User: What surface does this minibinder cover on its target, dehydrogenase/reductase SDR family member 11 from Araneoidea?

Target: MCKQDISEVNVMALCICSRKAVKLMREKDIDDGQIIHISSIGGHRMPTANFLGANFYCGTKFMVKALTEGLRKELKALKSRIRIASVSPGLVETQFLDSYLKNNTIKPADVYASLEALSTKDIADSVTYIMSAPPHVEIHDLLVLPVQEG

Starting binder: DEVEVDLKDVLKLIKELSEKNDADFEVEFEPPPDDGGVFVVVRLVKTDKDGDETVFFIIIPPDFSDDDDVFARFTVKK

Folding the sequences together gives this model.
């Protein structure tokens, strides 16, 4: 229950952050900035994982994807050139997996030993690639996985 | 009361972004209206060789670097 409530609040918080960024840009007469979300592969496919809460987590990431498309449509209706992109990484070597695998059947060390996870440098490279797109190009989502994850 | 956020992985990402883009940036922490995790919003201004500025907002969710117990208890520096 608490995890589901937190996940719903985090969908709301992402929308709030995105709308605040749009508001700040419009207040300064910036009409060509870009918003980049760090999202997850969970917004693209359901995992085969049997961990508690995995399905709901992915549902929230799909919801974020839909709400992001809605915001893009609103910006287009306003004739704004503000762009919105997402980076959707697969497994990243962070503390997130420690939390996700608490039930001790599978340990984070075992996962990291079985495949080479993405690093924060890989995520930064993806964001930088999106930032480098010319102003008429809107990259909607960049799905980035370790080659061994599939 | 001052509260400190454990942002090791987020700070590493921000450092990588700063180094790769040779840009000035500001960081803001956005607590949700409830007990949800802290979002990190990075505002980055990049200037091209003609002097034109482009503003980017990178929105980093709390699950990027979250421990389940730590995530729900992220502490925001005031």
């Amino acid at each position: 229950m608490c995890k589901q409530d937190i996940s719903e609040v985090n969908v709301m918080a992402l929308c709030i952050c995105s709308r605040k960024a749009v508001k700040l840009m419009r207040e300064k007469d910036i009409d060509d900035g870009q918003i980049i979300h760090i999202s997850s592969i969970g917004g693209h496919r359901m995992p085969t994982a049997n961990f508690l809460g995995a399905n709901f987590y992915c549902g929230t990431k799909f919801m974020v994807k839909a709400l992001t498309e809605g915001l893009r449509k609103e910006l287009k209706a306003l004739k704004s050139r503000i762009r919105i992109a997402s980076v959707s990484p697969g497994l990243v070597e962070t503390q997130f997996l420690d939390s996700y695998l608490k039930n001790n059947t599978i340990k984070p060390a075992d996962v990291y030993a079985s495949l080479e996870a993405l690093s924060t440098k890989d995520i930064a490279d993806s964001v930088t690639y999106i930032m480098s797109a010319p102003p008429h190009v809107e990259i909607h989502d960049l799905l980035v996985l370790p080659v061994q994850e599939g | 009361d001052e509260v400190e956020v454990d942002l090791k992985d987020v700070l590493k990402l921000i450092k990588e972004l700063s180094e790769k883009n040779d840009a000035d940036f500001e960081v803001e922490f956005e607590p949700p209206p409830d007990d949800g995790g802290v979002f990190v919003v990075v505002r980055l201004v990049k200037t091209d060789k003609d002097g034109d500025e482009t503003v980017f907002f990178i929105i980093i969710p709390p699950d990027f670097s979250d421990d389940d117990d730590v995530f729900a208890r992220f502490t925001v520096k005031k």

Advisor: It covers an exposed strand and the helices beside it. The binder's third strand pairs with target Q34 to I38, its helix lies against T120 to M131, and its sheet meets the helix bearing A13 and C17. All structures and binding effects here are computed, with nothing made or measured.

User: What happens with D to Q at position 9 and P to W at position 32 of the binder?

Advisor: Predicted binding is improved, making this variant the current lead. In the helix, Q9 stays against target T94 and shifts its hydrogen bond from the Q95 backbone to that of E93. On the first strand, P32 touched target V9, whereas W32 reaches A13 and I16. That nonpolar patch plausibly suits a broad ring, but either mutation could be responsible.

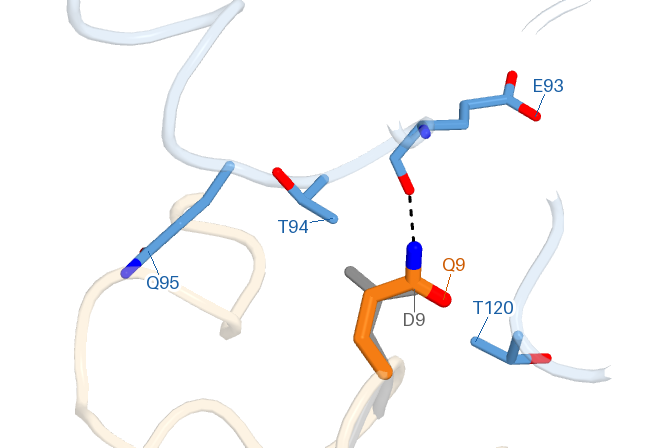
D to Q at position 9 near target E93, T94 and Q95, with the old side chain gray, the new orange and target residues blue. Here and below, any dashes link polar atoms that lie close in one sampled model; only those that persist from model to model count as bonds in the text.

User: E to A at position 4, with P to V at position 31?

Advisor: These reduce predicted binding. Neither position holds a steady target contact before or after. Elsewhere, binder N21 loses its hydrogen bond to target T128 while other contacts form, so the effect may be indirect.

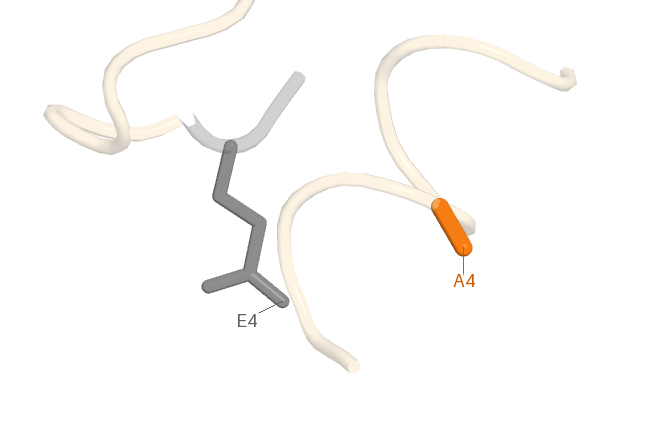
E to A at position 4, with no target residue close enough to draw.

User: And E to A at position 4 with V to L at position 5?

Advisor: Predicted binding is again reduced. Both loop positions stay clear of the target, and the contacts don't explain the decline.

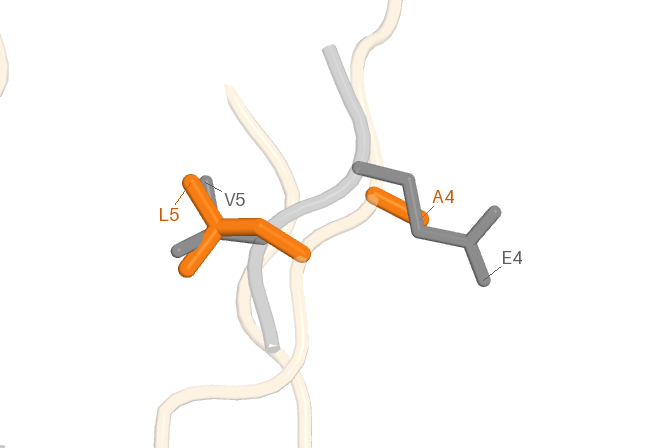
V to L at position 5 and E to A at position 4, with no target residue nearby.

User: What about V to G at position 3 and F to Y at position 39?

Advisor: Predicted binding drops. Position 3 makes no lasting contact. On the second strand, Y39 keeps the phenylalanine's contacts with target A13, L14 and C17 and adds hydrogen bonds to the V9 and N10 backbone. These may not repay the cost of stripping water from a hydroxyl.

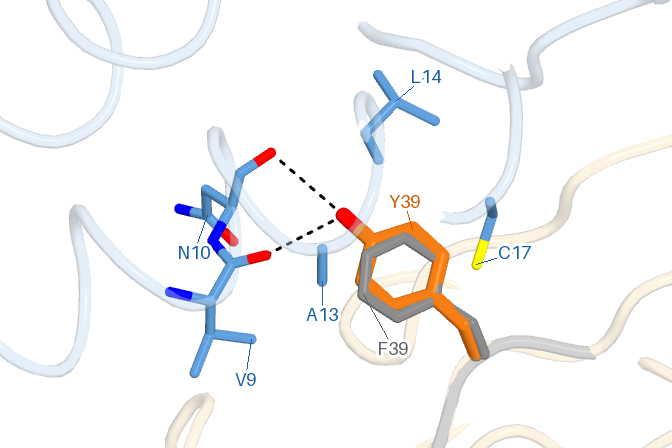
F to Y at position 39 beside target V9, N10, A13, L14 and C17.

User: P to V at position 33, F to Y at position 39 and I to V at position 59?

Advisor: The combination reduces predicted binding. V33 rests more firmly against target V9, and Y39 hydrogen-bonds to the N10 backbone. On the third strand, V59 keeps the backbone pairing but loses target C17, S18 and I35, suggesting an underfilled pocket.

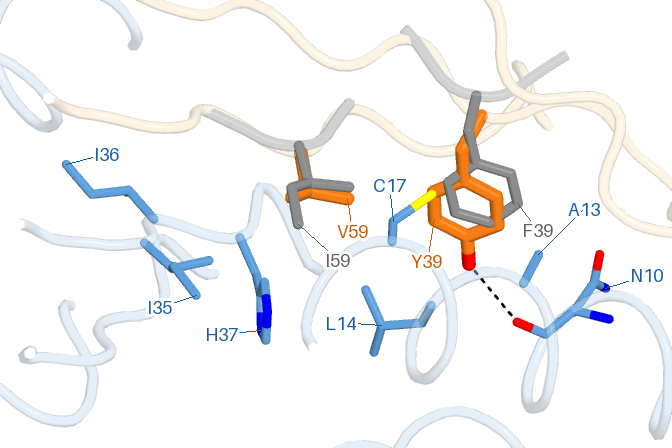
I to V at position 59 and F to Y at position 39, with target N10, L14, C17 and H37.

User: F to I at position 56, I to L at position 59 and I to V at position 60?

Advisor: Predicted binding is greatly reduced. Locally little changes: I56 adds target I36, L59 keeps the isoleucine's partners, and position 60 still only grazes I38. However, binder N21 and L44 lose target M131, so reshaping this strand may disturb neighboring packing.

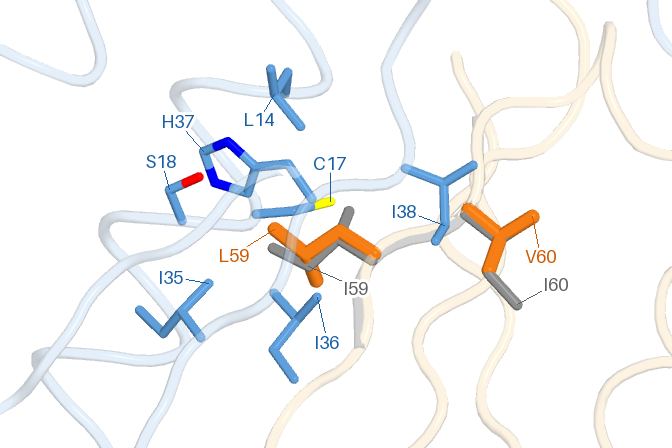
I to L at position 59 and I to V at position 60, with target L14, C17, H37 and I38.

User: E to V at position 16, E to K at position 30 and D to G at position 67?

Advisor: Predicted binding is essentially unchanged, and the current lead stays. V16 keeps target A124 but loses K121, K30 replaces a salt bridge to target K20 with a like-charge pairing, and G67 loses a hydrogen bond to Q95. These exposed interactions may matter little, or other effects may offset their loss.

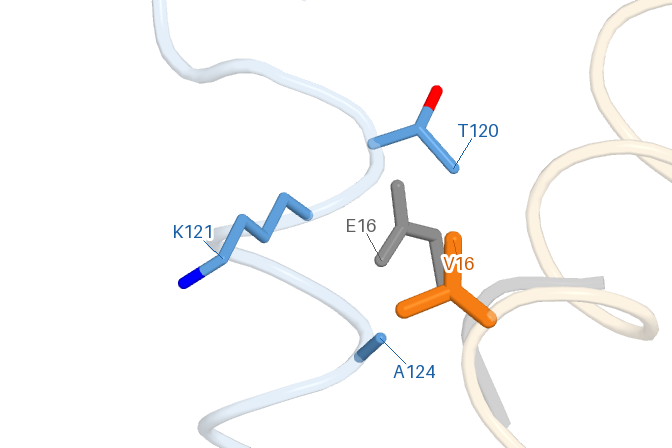
E to V at position 16 near target T120, K121 and A124.

User: V to L at position 5, F to P at position 25 and P to V at position 31?

Advisor: This improves predicted binding and becomes the current lead, with all its mutations carried forward. None of these positions steadily touches the target, though binder D63 gains contact with target Y57. Proline might stiffen its loop and valine suits a strand, but the contacts leave the cause unclear.

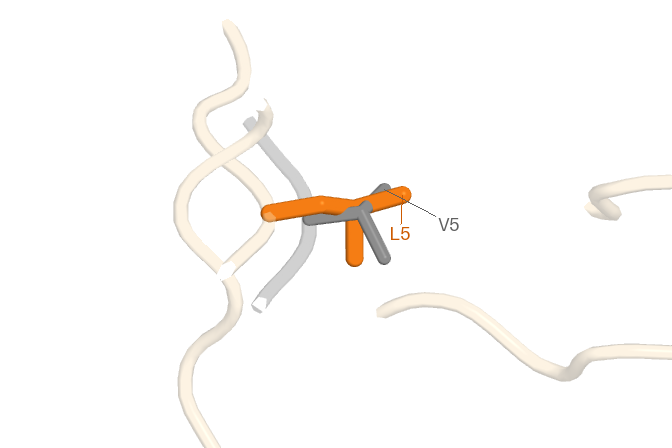
V to L at position 5, with no target residue within drawing range.

User: D to G at position 1, K to R at position 20 and F to Y at position 39?

Advisor: Predicted binding is reduced. Position 1 stays off the interface. Binder R20 preserves the salt bridge to target D125 and reaches T128, Y39 again bonds to the N10 backbone, and the binder shifts. Every variant with Y39 has fared worse, though always with other mutations present.

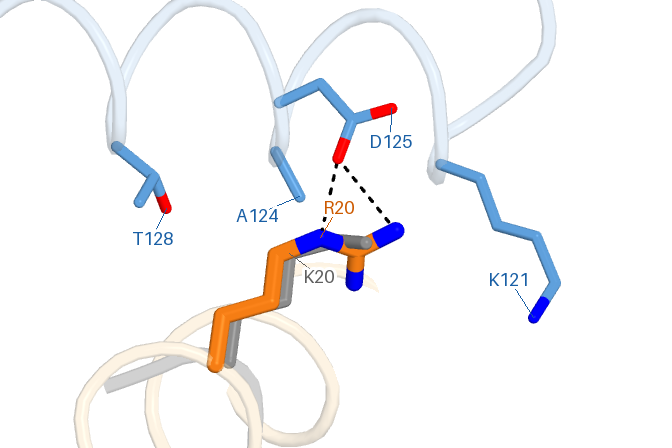
K to R at position 20 among target K121, A124, D125 and T128.

User: V to F at position 55 and P to V at position 61?

Advisor: They lower predicted binding. F55 adds contacts with target L24, M25, K28 and I30. V61, which has the backbone NH that proline lacks, extends the pairing at target I38. Yet the binder moves, losing contact between its K46 and target M131, so local gains may cost fit elsewhere.

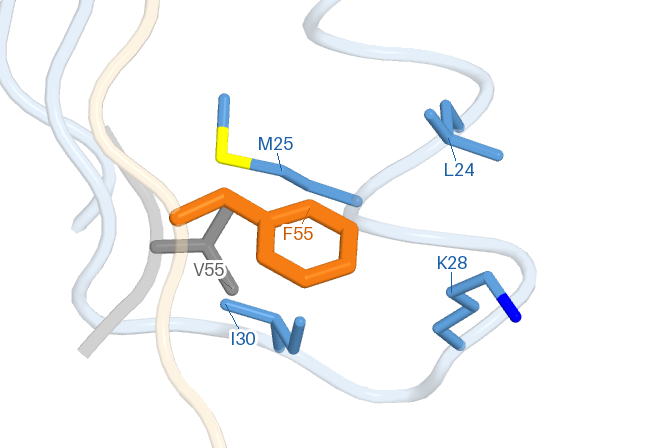
V to F at position 55 against target L24, M25, K28 and I30.

User: D to G at position 1, K to D at position 15 and I to V at position 59?

Advisor: Predicted binding falls. Positions 1 and 15 have no stable target partners. V59 retains the strand pairing and target H37 but loses L14, C17, S18 and I35, again suggesting that valine is too short.

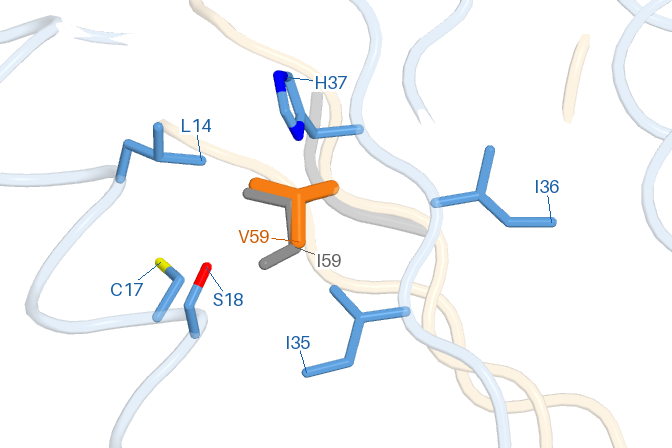
I to V at position 59 near target L14, C17, S18, I35 and H37.

User: L to F at position 17 and V to Y at position 41?

Advisor: The result is a large reduction in predicted binding. F17 in the helix still meets target A124 and V127, and Y41 in the sheet still meets C17. Binder K12, K20 and K46 lose contacts, perhaps because the bulkier rings wedge the surfaces apart.

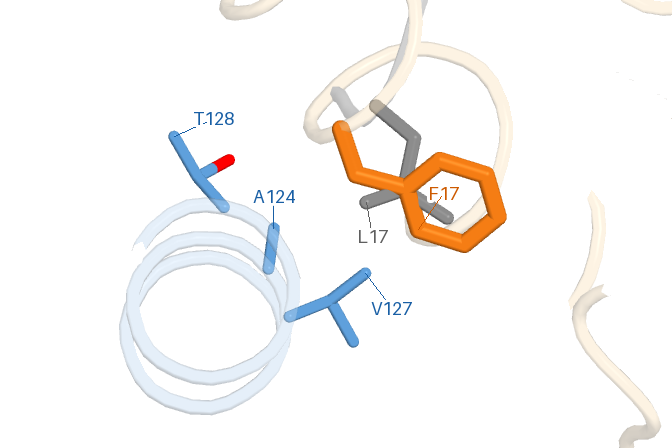
L to F at position 17 beside target A124, V127 and T128.

User: E to D at position 30, F to H at position 39 and F to M at position 57?

Advisor: Predicted binding is sharply reduced. The shorter D30 loses the salt bridge to target K20, H39 puts a polar ring against A13 and L14, and M57 keeps the strand pairing but loses L24. Since losing that bridge was tolerated earlier, the phenylalanine replacements are likelier causes.

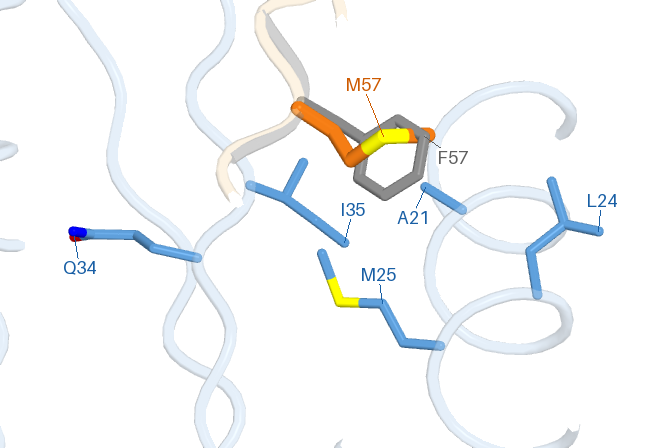
F to M at position 57 near target A21, L24 and M25.

User: L to W at position 13, E to D at position 16 and D to Q at position 66?

Advisor: Predicted binding drops steeply. W13 keeps target I123 and trades A124 for I38, T120 and V127. D16 hardly reaches K121, and Q66 drifts from Q95. Binder K12 and K20 also lose contacts, suggesting that tryptophan crowds the helix.

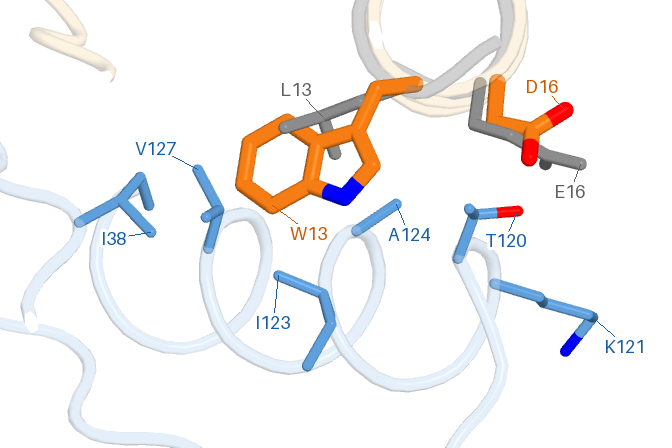
L to W at position 13 and E to D at position 16, with target I38, T120, K121, I123 and A124.

User: K to F at position 20, D to E at position 68 and F to R at position 71?

Advisor: Here predicted binding is reduced. Binder F20 still lies against target D125 but cannot form a salt bridge, leaving a nonpolar ring beside a charge. In the loop, E68 loses a faint contact with target F96, and R71 loses K3. Any of these could contribute.

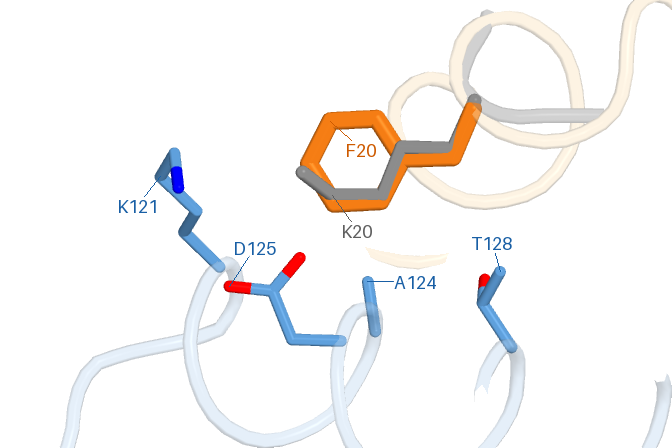
K to F at position 20 beside target K121, A124 and D125.

User: L to Y at position 13, F to L at position 56 and S to Y at position 65?

Advisor: Predicted binding is much reduced. Leucine sat against target I123 and A124, whereas Y13 only brushes T120 and A124. L56 keeps target Q34 and M131 and adds I36, while position 65 stays unengaged. Poorer helix packing is plausible, though both variants replacing F56 fare badly.

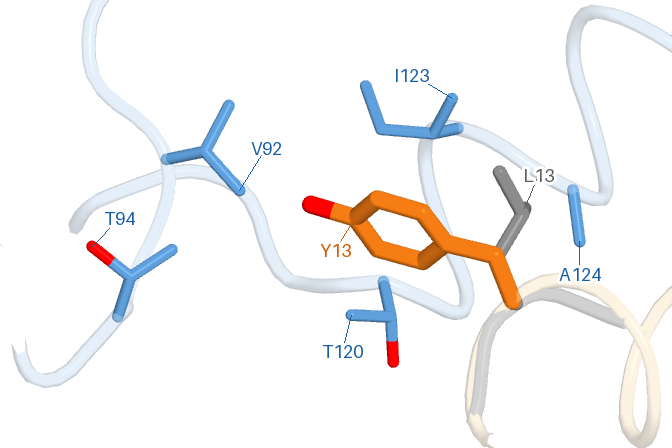
L to Y at position 13 near target T120, I123 and A124.

User: L to I at position 13 and D to Q at position 66?

Advisor: These reduce predicted binding. I13 keeps target I123 but exchanges A124 for T120, while Q66 settles against Q95. Isoleucine branches nearer the backbone and may fit this helical site less well than leucine.

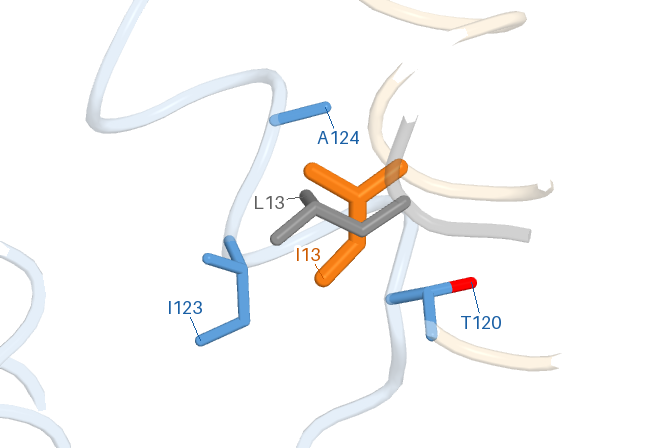
L to I at position 13 beside target T120, I123 and A124.

User: Which design is best overall?

Advisor: The current lead, carrying Q9, W32, L5, P25 and V31. Its predicted binding is greatly improved over the start, and its modelled interface is confident.

Final binder: DEVELDLKQVLKLIKELSEKNDADPEVEFEVWPDDGGVFVVVRLVKTDKDGDETVFFIIIPPDFSDDDDVFARFTVKK

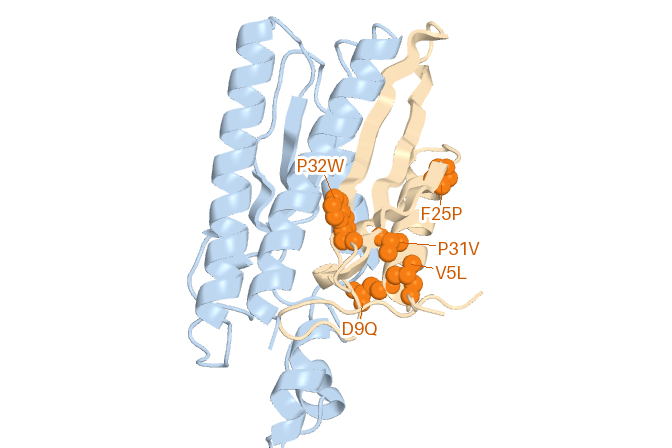
The final complex, with the target pale blue, the binder pale orange and side chains that differ from the start as orange spheres.

User: What does this target want from a binder?

Advisor: The predictions favor a strand paired with target Q34 to I38, carrying phenylalanine at binder positions 56 and 57 and isoleucine at 59. Facing the target helix around A13 and C17, they favor phenylalanine at 39, a small valine at 41 and possibly tryptophan at 32. In the binder helix, leucines at 13 and 17 suit target I123, A124 and V127, while lysine at 20 pairs with D125 and asparagine at 21 with T128.

They disfavor bulky rings at 13, 17 and 41, polar rings at 39 and a shorter side chain at 59. These preferences are inferred from combined mutations, and extra contacts alone do not ensure better predicted binding.